# Antibody Fv mutations against a RalGPS1-like target

The starting Fv covered a patch of the Ras-specific guanine nucleotide-releasing factor RalGPS1-like protein from Boreoeutheria where strands bearing leucine and valine met loops rich in charged side chains. All structures were modelled, and every effect on binding was computed from the modelled interface rather than measured.

Target sequence: MEGPLRRKTLLKEGRKPALASWSRYWVILSGSTLLYYGAKSLRGTDRKHYKSTPGKKVSIVGWMVQLPDDPEHPDIFQLNNPEKGNVYKFQTGSRFHAILWHKHLDDACKSNRPQ

Starting Fv: VH: QVQLVQSGGEVKKPGASVKVSCKASGYIPSFSHISWVRQAPGQGLEWMGWINLKSGKTNYEQKFQGRVTMTTDTSTGTAYMELRSLTSDDTAVYYCAREGGKYYSFLFGGGKIVWGQGTTVTVSS VL: DIQLTQSPDSLAVSLGERATINCKSSQSLYDKDFSKNDLAWYQQKPGQPPKLLIYWASNRASGVPDRFSGSGSGTDFTLTISSLQAEDVAVYYCQQYMNNTPTFGGGTKVDIK

Backbone model:
């Protein structure tokens, strides 16, 4: 699963960061690993507007994903690392994509956990 | 389970300093913070600041900046709060409270906050 | 700074009756990042540290009896004790925790009539 996402850090080590802004990434979920490709420009959602090399790779095994109850922003999902106290909000552009990302991410977060 | 045990009560003269300790025991996540809250006799609660137990990073309430120093001893899991240039207005019970960050505690911890028993500091001439 | 004003300053209620405490904020406590209000309620009995009752305006903390409920949003919040018990005699404080710089209300003393 892959596509353009905007990400905002809500919590870093259990606390709100001093500065929190939306950053644009092309994100690929490969197994239980997220690959982040930074944007090359302020606009554009085609793959060509993003770097060809990943800037970050992270395993999400043991993380949690949620669809927030916020009717003002139906296109959001929230991804949490409870072990480090990090919380991220992602903007997908539609409710459909938020639900789709949630489903794939939830499966990936649980890939090595007992049910 | 985390427990917080504070140092004993103290009597100080105006102009002196006081250093209150707060020893945490049990499991402590790497991002745990100790908040300091005081309460003057017959008065409400007043937040003073917090310190991260592992990193030593601090955030002080503006009223206390310049008079308060919060420190930690990572080898013993102990946090300290030192208040300088004491006046009679600093007579209070001083509490420490352990939290993983209020947002984290509320998101994942079911709202659990652990408090110390309080330390009475009396400032009199 | 965000100021919290509690009312009343003190309240006497008969056992089994309802106690209602108000907290008004100088500015909105709605946190758009979490879609919640950054308001907590604490109970403090004589000689004891405070105990968290309610967070995010309406969520009961672990182990808090369901006779305690919180409501309100934005700038106006209410703590309700639906049937006052003898052990509920205490001072109650609201607290805002917006932007990591908490402040407390002045407190409301609840006694048995």
């Amino acid at each position: 699963m892959e596509g353009p996402l905007r990400r905002k850090t809500l919590l870093k080590e259990g606390r709100k960061p001093a500065l929190a802004s939306w950053s644009r990434y092309w994100v690929i979920l490969s197994g239980s690993t997220l690959l982040y490709y930074g944007a090359k420009s302020l606009r554009g959602t085609d793959r060509k507007h993003y770097k060809s090399t990943p800037g970050k790779k992270v395993s999400i095994v043991g993380w949690m994903v949620q669809l927030p109850d916020d009717p003002e922003h139906p296109d959001i999902f929230q991804l949490n690392n409870p072990e480090k106290g990090n919380v991220y909000k992602f903007q997908t552009g539609s409710r459909f994509h938020a639900i789709l990302w949630h489903k794939h991410l939830d499966d990936a977060c649980k890939s090595n956990r007992p049910q | 389970q985390v427990q917080l045990v504070q140092s004993g009560g103290e009597v100080k003269k105006p102009g002196a300093s006081v250093k209150v300790s707060c020893k945490a025991s049990g499991y402590i996540p790497s991002f745990s913070h100790i908040s300091w809250v005081r309460q003057a006799p017959g008065q409400g609660l007043e937040w003073m600041g917090w310190i991260n137990l592992k990193s030593g990073k601090t955030n002080y309430e503006q009223k206390f900046q310049g008079r308060v120093t919060m420190t930690t001893d990572t080898s013993t899991g102990t946090a300290y709060m030192e208040l300088r240039s004491l006046t009679s207005d600093d007579t209070a019970v001083y509490y420490c409270a352990r939290e993983g960050g209020k947002y984290y505690s509320f998101l994942f911890g079911g709202g659990k906050i652990v408090w110390g028993q309080g330390t009475t500091v009396t400032v009199s001439s | 700074d965000i100021q919290l004003t509690q009312s009343p300053d003190s309240l006497a209620v008969s056992l089994g009756e309802r106690a209602t405490i108000n907290c008004k904020s100088s500015q909105s406590l709605y946190d758009k990042d979490f879609s919640k209000n950054d308001l907590a309620w604490y109970q403090q009995k004589p000689g004891q540290p405070p105990k968290l009752l309610i967070y995010w305006a309406s969520n009961r903390a672990s182990g808090v009896p369901d006779r305690f409920s919180g409501s309100g949003s934005g700038t106006d919040f209410t703590l309700t004790i639906s049937s006052l018990q003898a052990e509920d005699v205490a001072v109650y404080y609201c607290q805002q925790y917006m932007n990591n710089t908490p402040t407390f209300g002045g407190g409301t003393k609840v006694d048995i009539k």

Numbering ran sequentially along each chain, without an antibody numbering scheme. Each step was made on the baseline, the best design up to that point.

## Heavy-chain W50D + F108R

W50, in CDR-H2, lay against target R15, and F108, in CDR-H3, against target N80 and V87. The double mutant was predicted to be a hit comparable to the baseline and was not kept. The pose shifted: D50 formed a salt bridge with target R15, while R108 moved to target L11 and the like-charged K16. A gain and a cost may have cancelled.

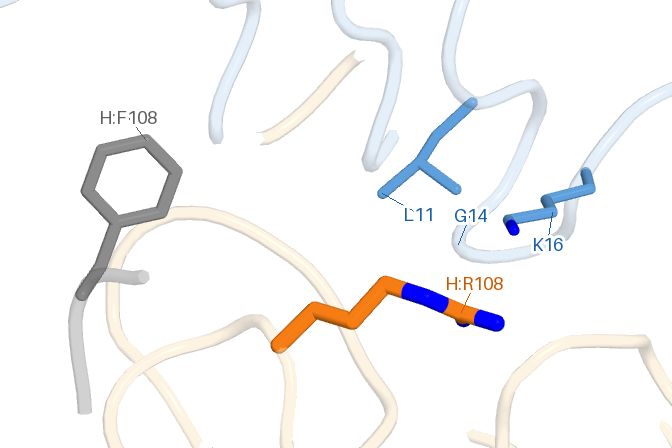
Heavy-chain F108R near target L11, G14 and K16, with the old binder laid onto the new pose, the old side chain gray, the new one orange and target residues blue. The close-ups each come from a single predicted structure, whose polar contacts are dashed; the text goes by what most predictions agree on, which may be fewer bonds.

## Heavy-chain W50D + K102L

W50 again started against target R15, while K102, in CDR-H3, had no lasting contact. With both mutations installed, the Fv was predicted to be a superior binder, and it became the baseline. D50 paired with target R15, L102 grazed target G14, and light-chain D33 gained a salt bridge to target K16. Adding an acid and removing a lysine probably suited this basic loop, though neither mutation was tested alone.

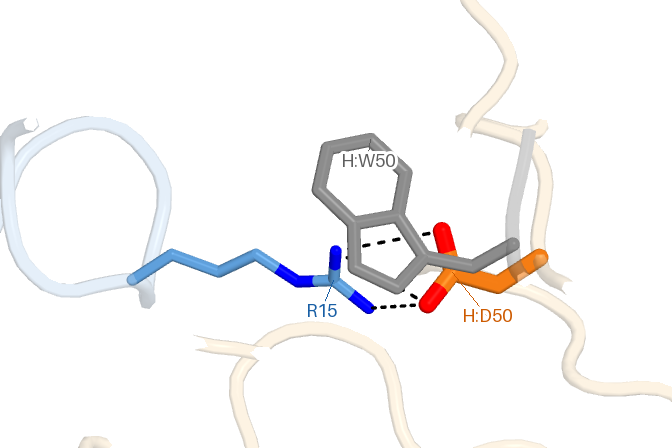
Heavy-chain W50D beside target R15.

## Heavy-chain G101H

G101, in CDR-H3, only brushed target G14 and R15. The variant was computed to bind about as well as the baseline and was set aside. H101 lay against target R15 and hydrogen-bonded to it, but heavy-chain Y104 lost contact with target G14, perhaps offsetting the gain.

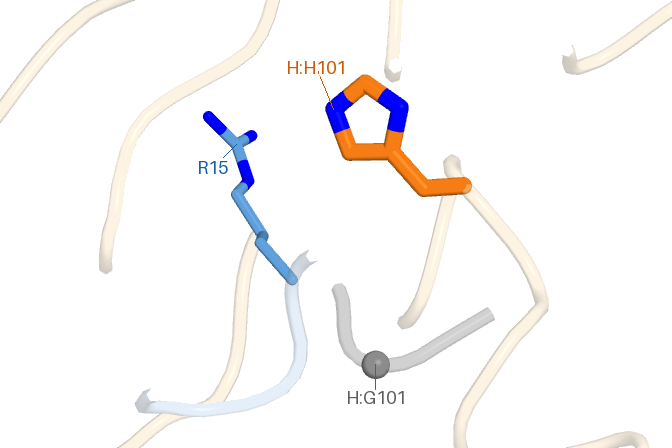
Heavy-chain G101H beside target R15, with the old binder laid onto the new pose.

## Light-chain K32E

K32, in CDR-L1, made only glancing contact with target K89. Reversing its charge left predicted binding essentially untouched, and the baseline stayed. E32 was just as peripheral, probably too distant for the opposite charges to matter.

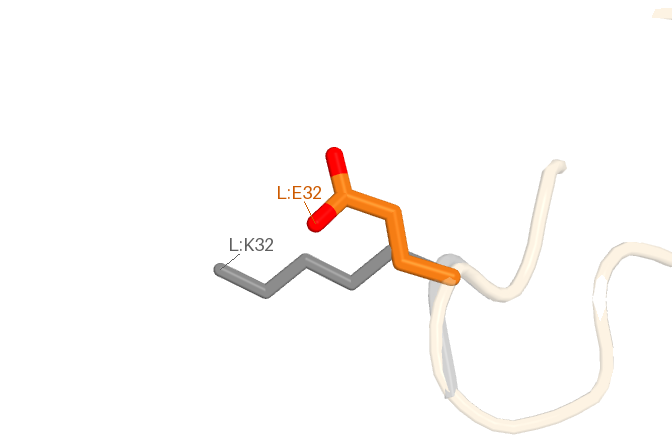
Light-chain K32E, with no target residue close enough to be drawn.

## Heavy-chain Y103K

Y103, in CDR-H3, rested on target L11 and K16. The lysine version was a comparable hit in the prediction and was not adopted. K103 still reached target L11 but put a positive charge near target K16, which light-chain F34 stopped touching. The lysine's hydrocarbon stem may have stood in for the ring.

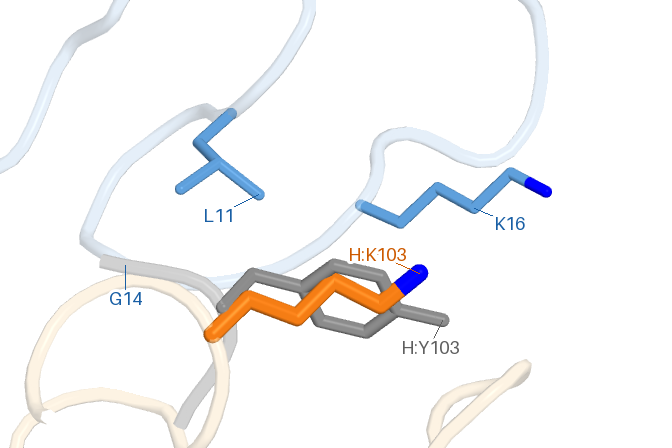
Heavy-chain Y103K with target L11, G14 and K16.

## Heavy-chain F108W

F108 sat against target Q66, N80 and V87. With tryptophan installed, the Fv was modelled as an equivalent binder, so phenylalanine stayed. W108 covered target M64, V65, Q66 and N80, while heavy-chain L107 took over target V87. The larger ring seemed to redistribute contact without improving it.

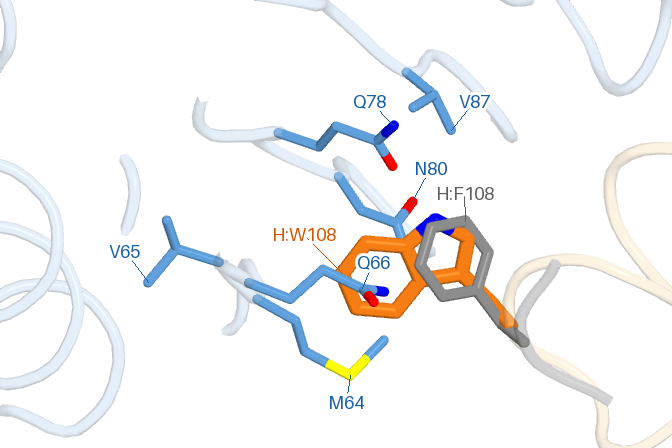
Heavy-chain F108W with target M64, V65, Q66, Q78, N80 and V87.

## Light-chain D33F + S35N

In CDR-L1, D33 formed salt bridges with target K8 and K16, touched L10 and made a backbone hydrogen bond with K89. S35 hydrogen-bonded to target D70. This variant was predicted to be a far weaker binder and was rejected.

F33 lay against target L10, K16, P17 and A20, and N35 had no lasting partner. Light-chain F34 also lost target L10, and light-chain N100 lost its bond to the target K16 backbone. Removing an acid from between lysines was a plausible cause, although the mutations were not separated.

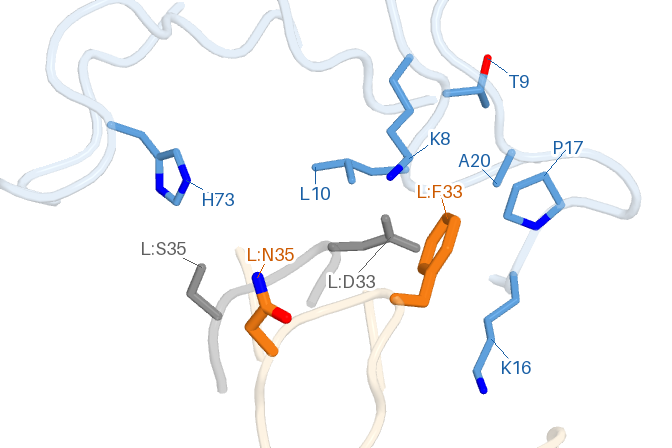
Light-chain D33F + S35N with target K8, T9, L10, K16, P17, A20 and H73.

## Heavy-chain Y104N + light-chain D31E

Y104, in CDR-H3, spread over target L11, G14, N80, G85 and V87 and hydrogen-bonded to N80. D31, in CDR-L1, paired with target K16. Together the mutations compromised predicted binding, and they were dropped. N104 held only target G85, with a hydrogen bond to its backbone, whereas E31 preserved the salt bridge. That pointed to the lost aromatic surface as the likelier cost, without isolating it.

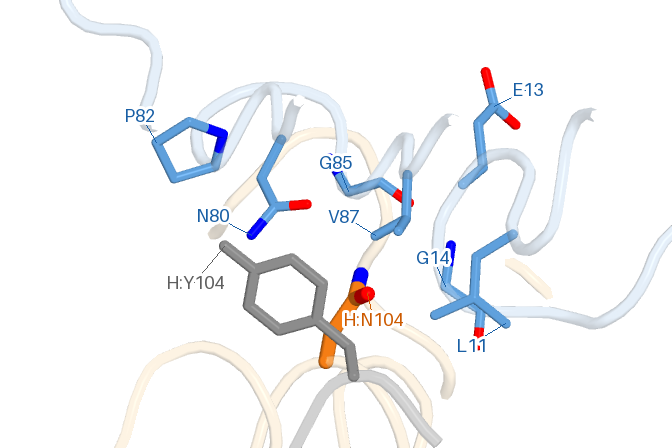
Heavy-chain Y104N with target L11, E13, G14, N80, P82, G85 and V87.

## Heavy-chain Y103I + light-chain D31H

Y103 contacted target L11 and K16, and D31 formed a salt bridge with that same lysine. The resulting Fv was a predicted hit on a par with the baseline, which stood. I103 kept the tyrosine's partners, and H31 leaned on target K16 without a salt bridge. Light-chain D33 switched from target K16 to K89, and light-chain M98 gained a backbone hydrogen bond with K16, possibly compensating.

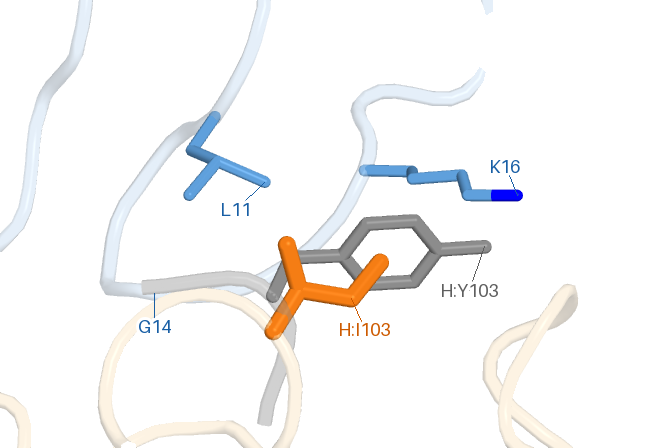
Heavy-chain Y103I with target L11, G14 and K16.

## Light-chain D31N + S35A

D31 paired with target K16, and S35 hydrogen-bonded to target D70. With these mutations installed, the Fv was expected to be an equivalent binder and was not carried forward. N31 merely skimmed target K16 and A35 had no lasting contact, but light-chain D38 picked up a salt bridge to K16. Neighbouring acids apparently could share that job, and the serine's bond seemed dispensable.

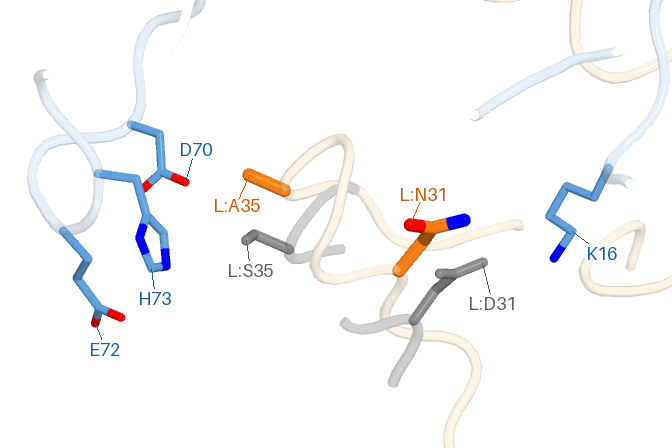
Light-chain D31N + S35A with target K16, D70, E72 and H73.

## Heavy-chain S30G + Y103R

S30, in CDR-H1, hydrogen-bonded to the target E83 backbone, and Y103 rested on target L11 and K16. The variant was computed to be about equally effective, leaving the baseline in place. G30 bonded backbone to backbone with target P82, and heavy-chain F31 lost target E13, E83 and K84 while heavy-chain H33 and K54 found new backbone partners. R103 retained target L11 despite the like charge of K16 nearby. The loop appeared to have traded one workable arrangement for another.

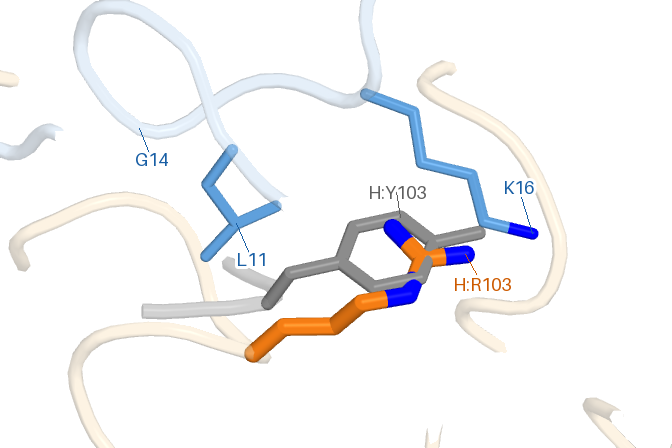
Heavy-chain Y103R with target L11, G14 and K16.

## Light-chain S35K

S35 offered its hydroxyl to target D70. Lysine here improved predicted binding, and the mutation entered the baseline. K35 formed salt bridges with target D70 and E72, probably because it had the length and charge to engage this acidic loop. Nearby, light-chain D33 moved from target K16 to K89, and light-chain D38 paired with K16.

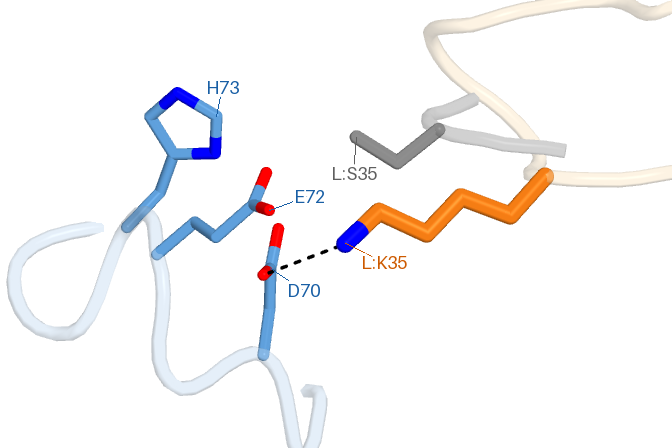
Light-chain S35K with target D70, E72 and H73.

## Heavy-chain F31Y + Y104W

F31, in CDR-H1, lay along target E13, G14 and E83 to G85. Y104 covered target L11, G14, N80, P82, G85 and V87, with hydrogen bonds to N80 and the G14 backbone. The double mutant was predicted to be a stronger hit and became the baseline.

Y31 kept its predecessor's contacts except target G14, and W104 kept all but target N80. The gains came nearby: heavy-chain L102 met target R15, heavy-chain Y103 bonded backbone to backbone with target G14, and light-chain F34 reached target V87. The larger side chains may have seated the loops more snugly, but neither could be credited alone.

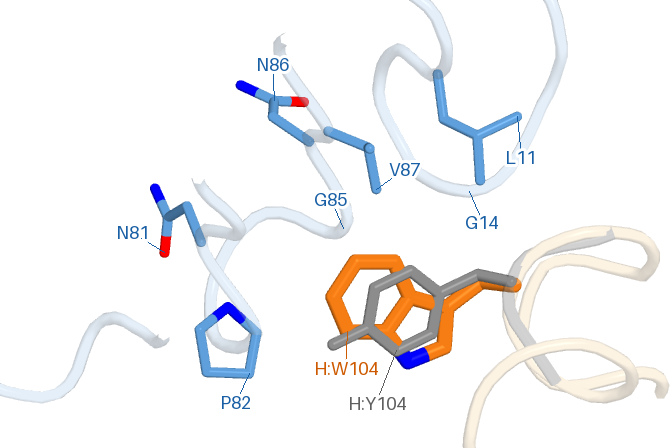
Heavy-chain Y104W with target L11, G14, N81, P82, G85, N86 and V87.

## Light-chain D38E

D38, in CDR-L1, formed a salt bridge with target K16. With glutamate installed, the Fv was modelled as an inferior binder, so aspartate stayed. The bridge survived, but in the heavy chain L102 lost target R15, Y103 its backbone bond to target G14, and W104 its contact with target L11. The longer acid probably displaced CDR-H3 from its seat.

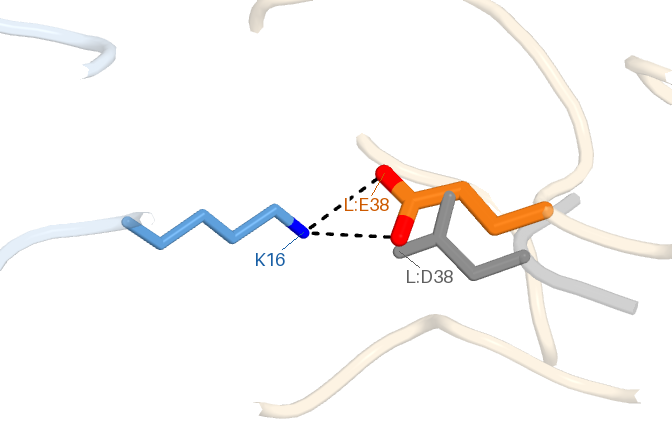
Light-chain D38E beside target K16.

## Heavy-chain S30T + S105T

S30 hydrogen-bonded to the target E83 backbone, while S105, in CDR-H3, had no lasting contact. The variant was a weaker predicted binder and was discarded. T30 only grazed target E83, and T105 made no firm contact. Heavy-chain L102 and Y103 lost their holds on target R15 and G14, respectively, and light-chain F34 left target V87. Threonine's branching may have disturbed either loop.

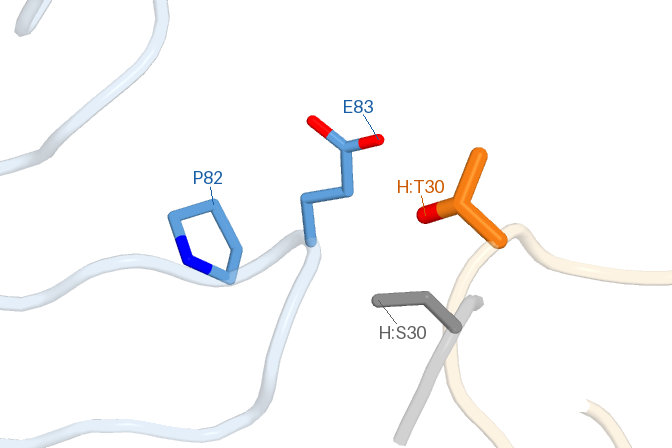
Heavy-chain S30T near target P82 and E83, with the old binder laid onto the new pose.

## Heavy-chain I28T + S30T

I28, in CDR-H1, did not reliably touch the target, and S30 bonded to the target E83 backbone. Predicted binding was compromised, and the baseline was retained. T28 stayed clear of the target, T30 again lacked the hydrogen bond, and the same heavy-chain L102 and Y103 contacts disappeared. S30T was the common suspect, though never tested alone. Since glycine had been tolerated on an earlier baseline, branching may have mattered more than the missing bond.

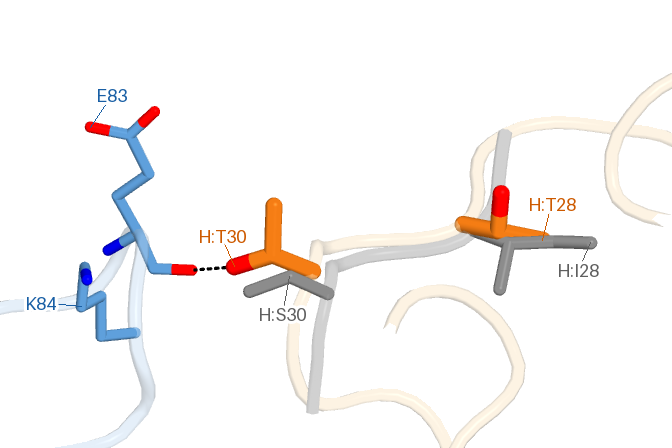
Heavy-chain I28T + S30T near target E83 and K84.

## The resulting design

The best design carried heavy-chain F31Y + W50D + K102L + Y104W and light-chain S35K. It was predicted to bind far better than the starting Fv, with a confidently modelled interface.

Final Fv: VH: QVQLVQSGGEVKKPGASVKVSCKASGYIPSYSHISWVRQAPGQGLEWMGDINLKSGKTNYEQKFQGRVTMTTDTSTGTAYMELRSLTSDDTAVYYCAREGGLYWSFLFGGGKIVWGQGTTVTVSS VL: DIQLTQSPDSLAVSLGERATINCKSSQSLYDKDFKKNDLAWYQQKPGQPPKLLIYWASNRASGVPDRFSGSGSGTDFTLTISSLQAEDVAVYYCQQYMNNTPTFGGGTKVDIK

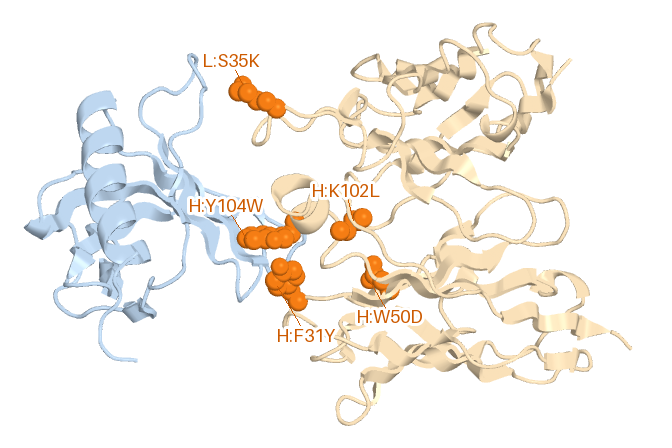
The whole final complex, with the target pale blue, the binder pale orange and side chains that differ from the start as orange spheres.

## What the predictions favored on this target

The predictions favored charges matched to each part of the surface: heavy-chain D50 at target R15, light-chain D33 at target K8 and K89, the short light-chain D38 at target K16, and light-chain K35 at target D70 and E72. They also favored broad aromatic cover, with heavy-chain W104 over target L11, G14 and V87, heavy-chain Y31 along target E83 to G85, and light-chain F34 on target L10 and L11. The best design had neutral leucine at heavy-chain 102, beside target R15.

Heavy-chain 103 accepted varied side chains, and light-chain 31 and 32 did not appear to need a particular charge. The mutations to avoid were light-chain D38E and, on evidence from paired changes only, light-chain D33F, heavy-chain Y104N and heavy-chain S30T. An added contact or a preserved salt bridge was not enough for a predicted gain when neighbouring contacts were lost.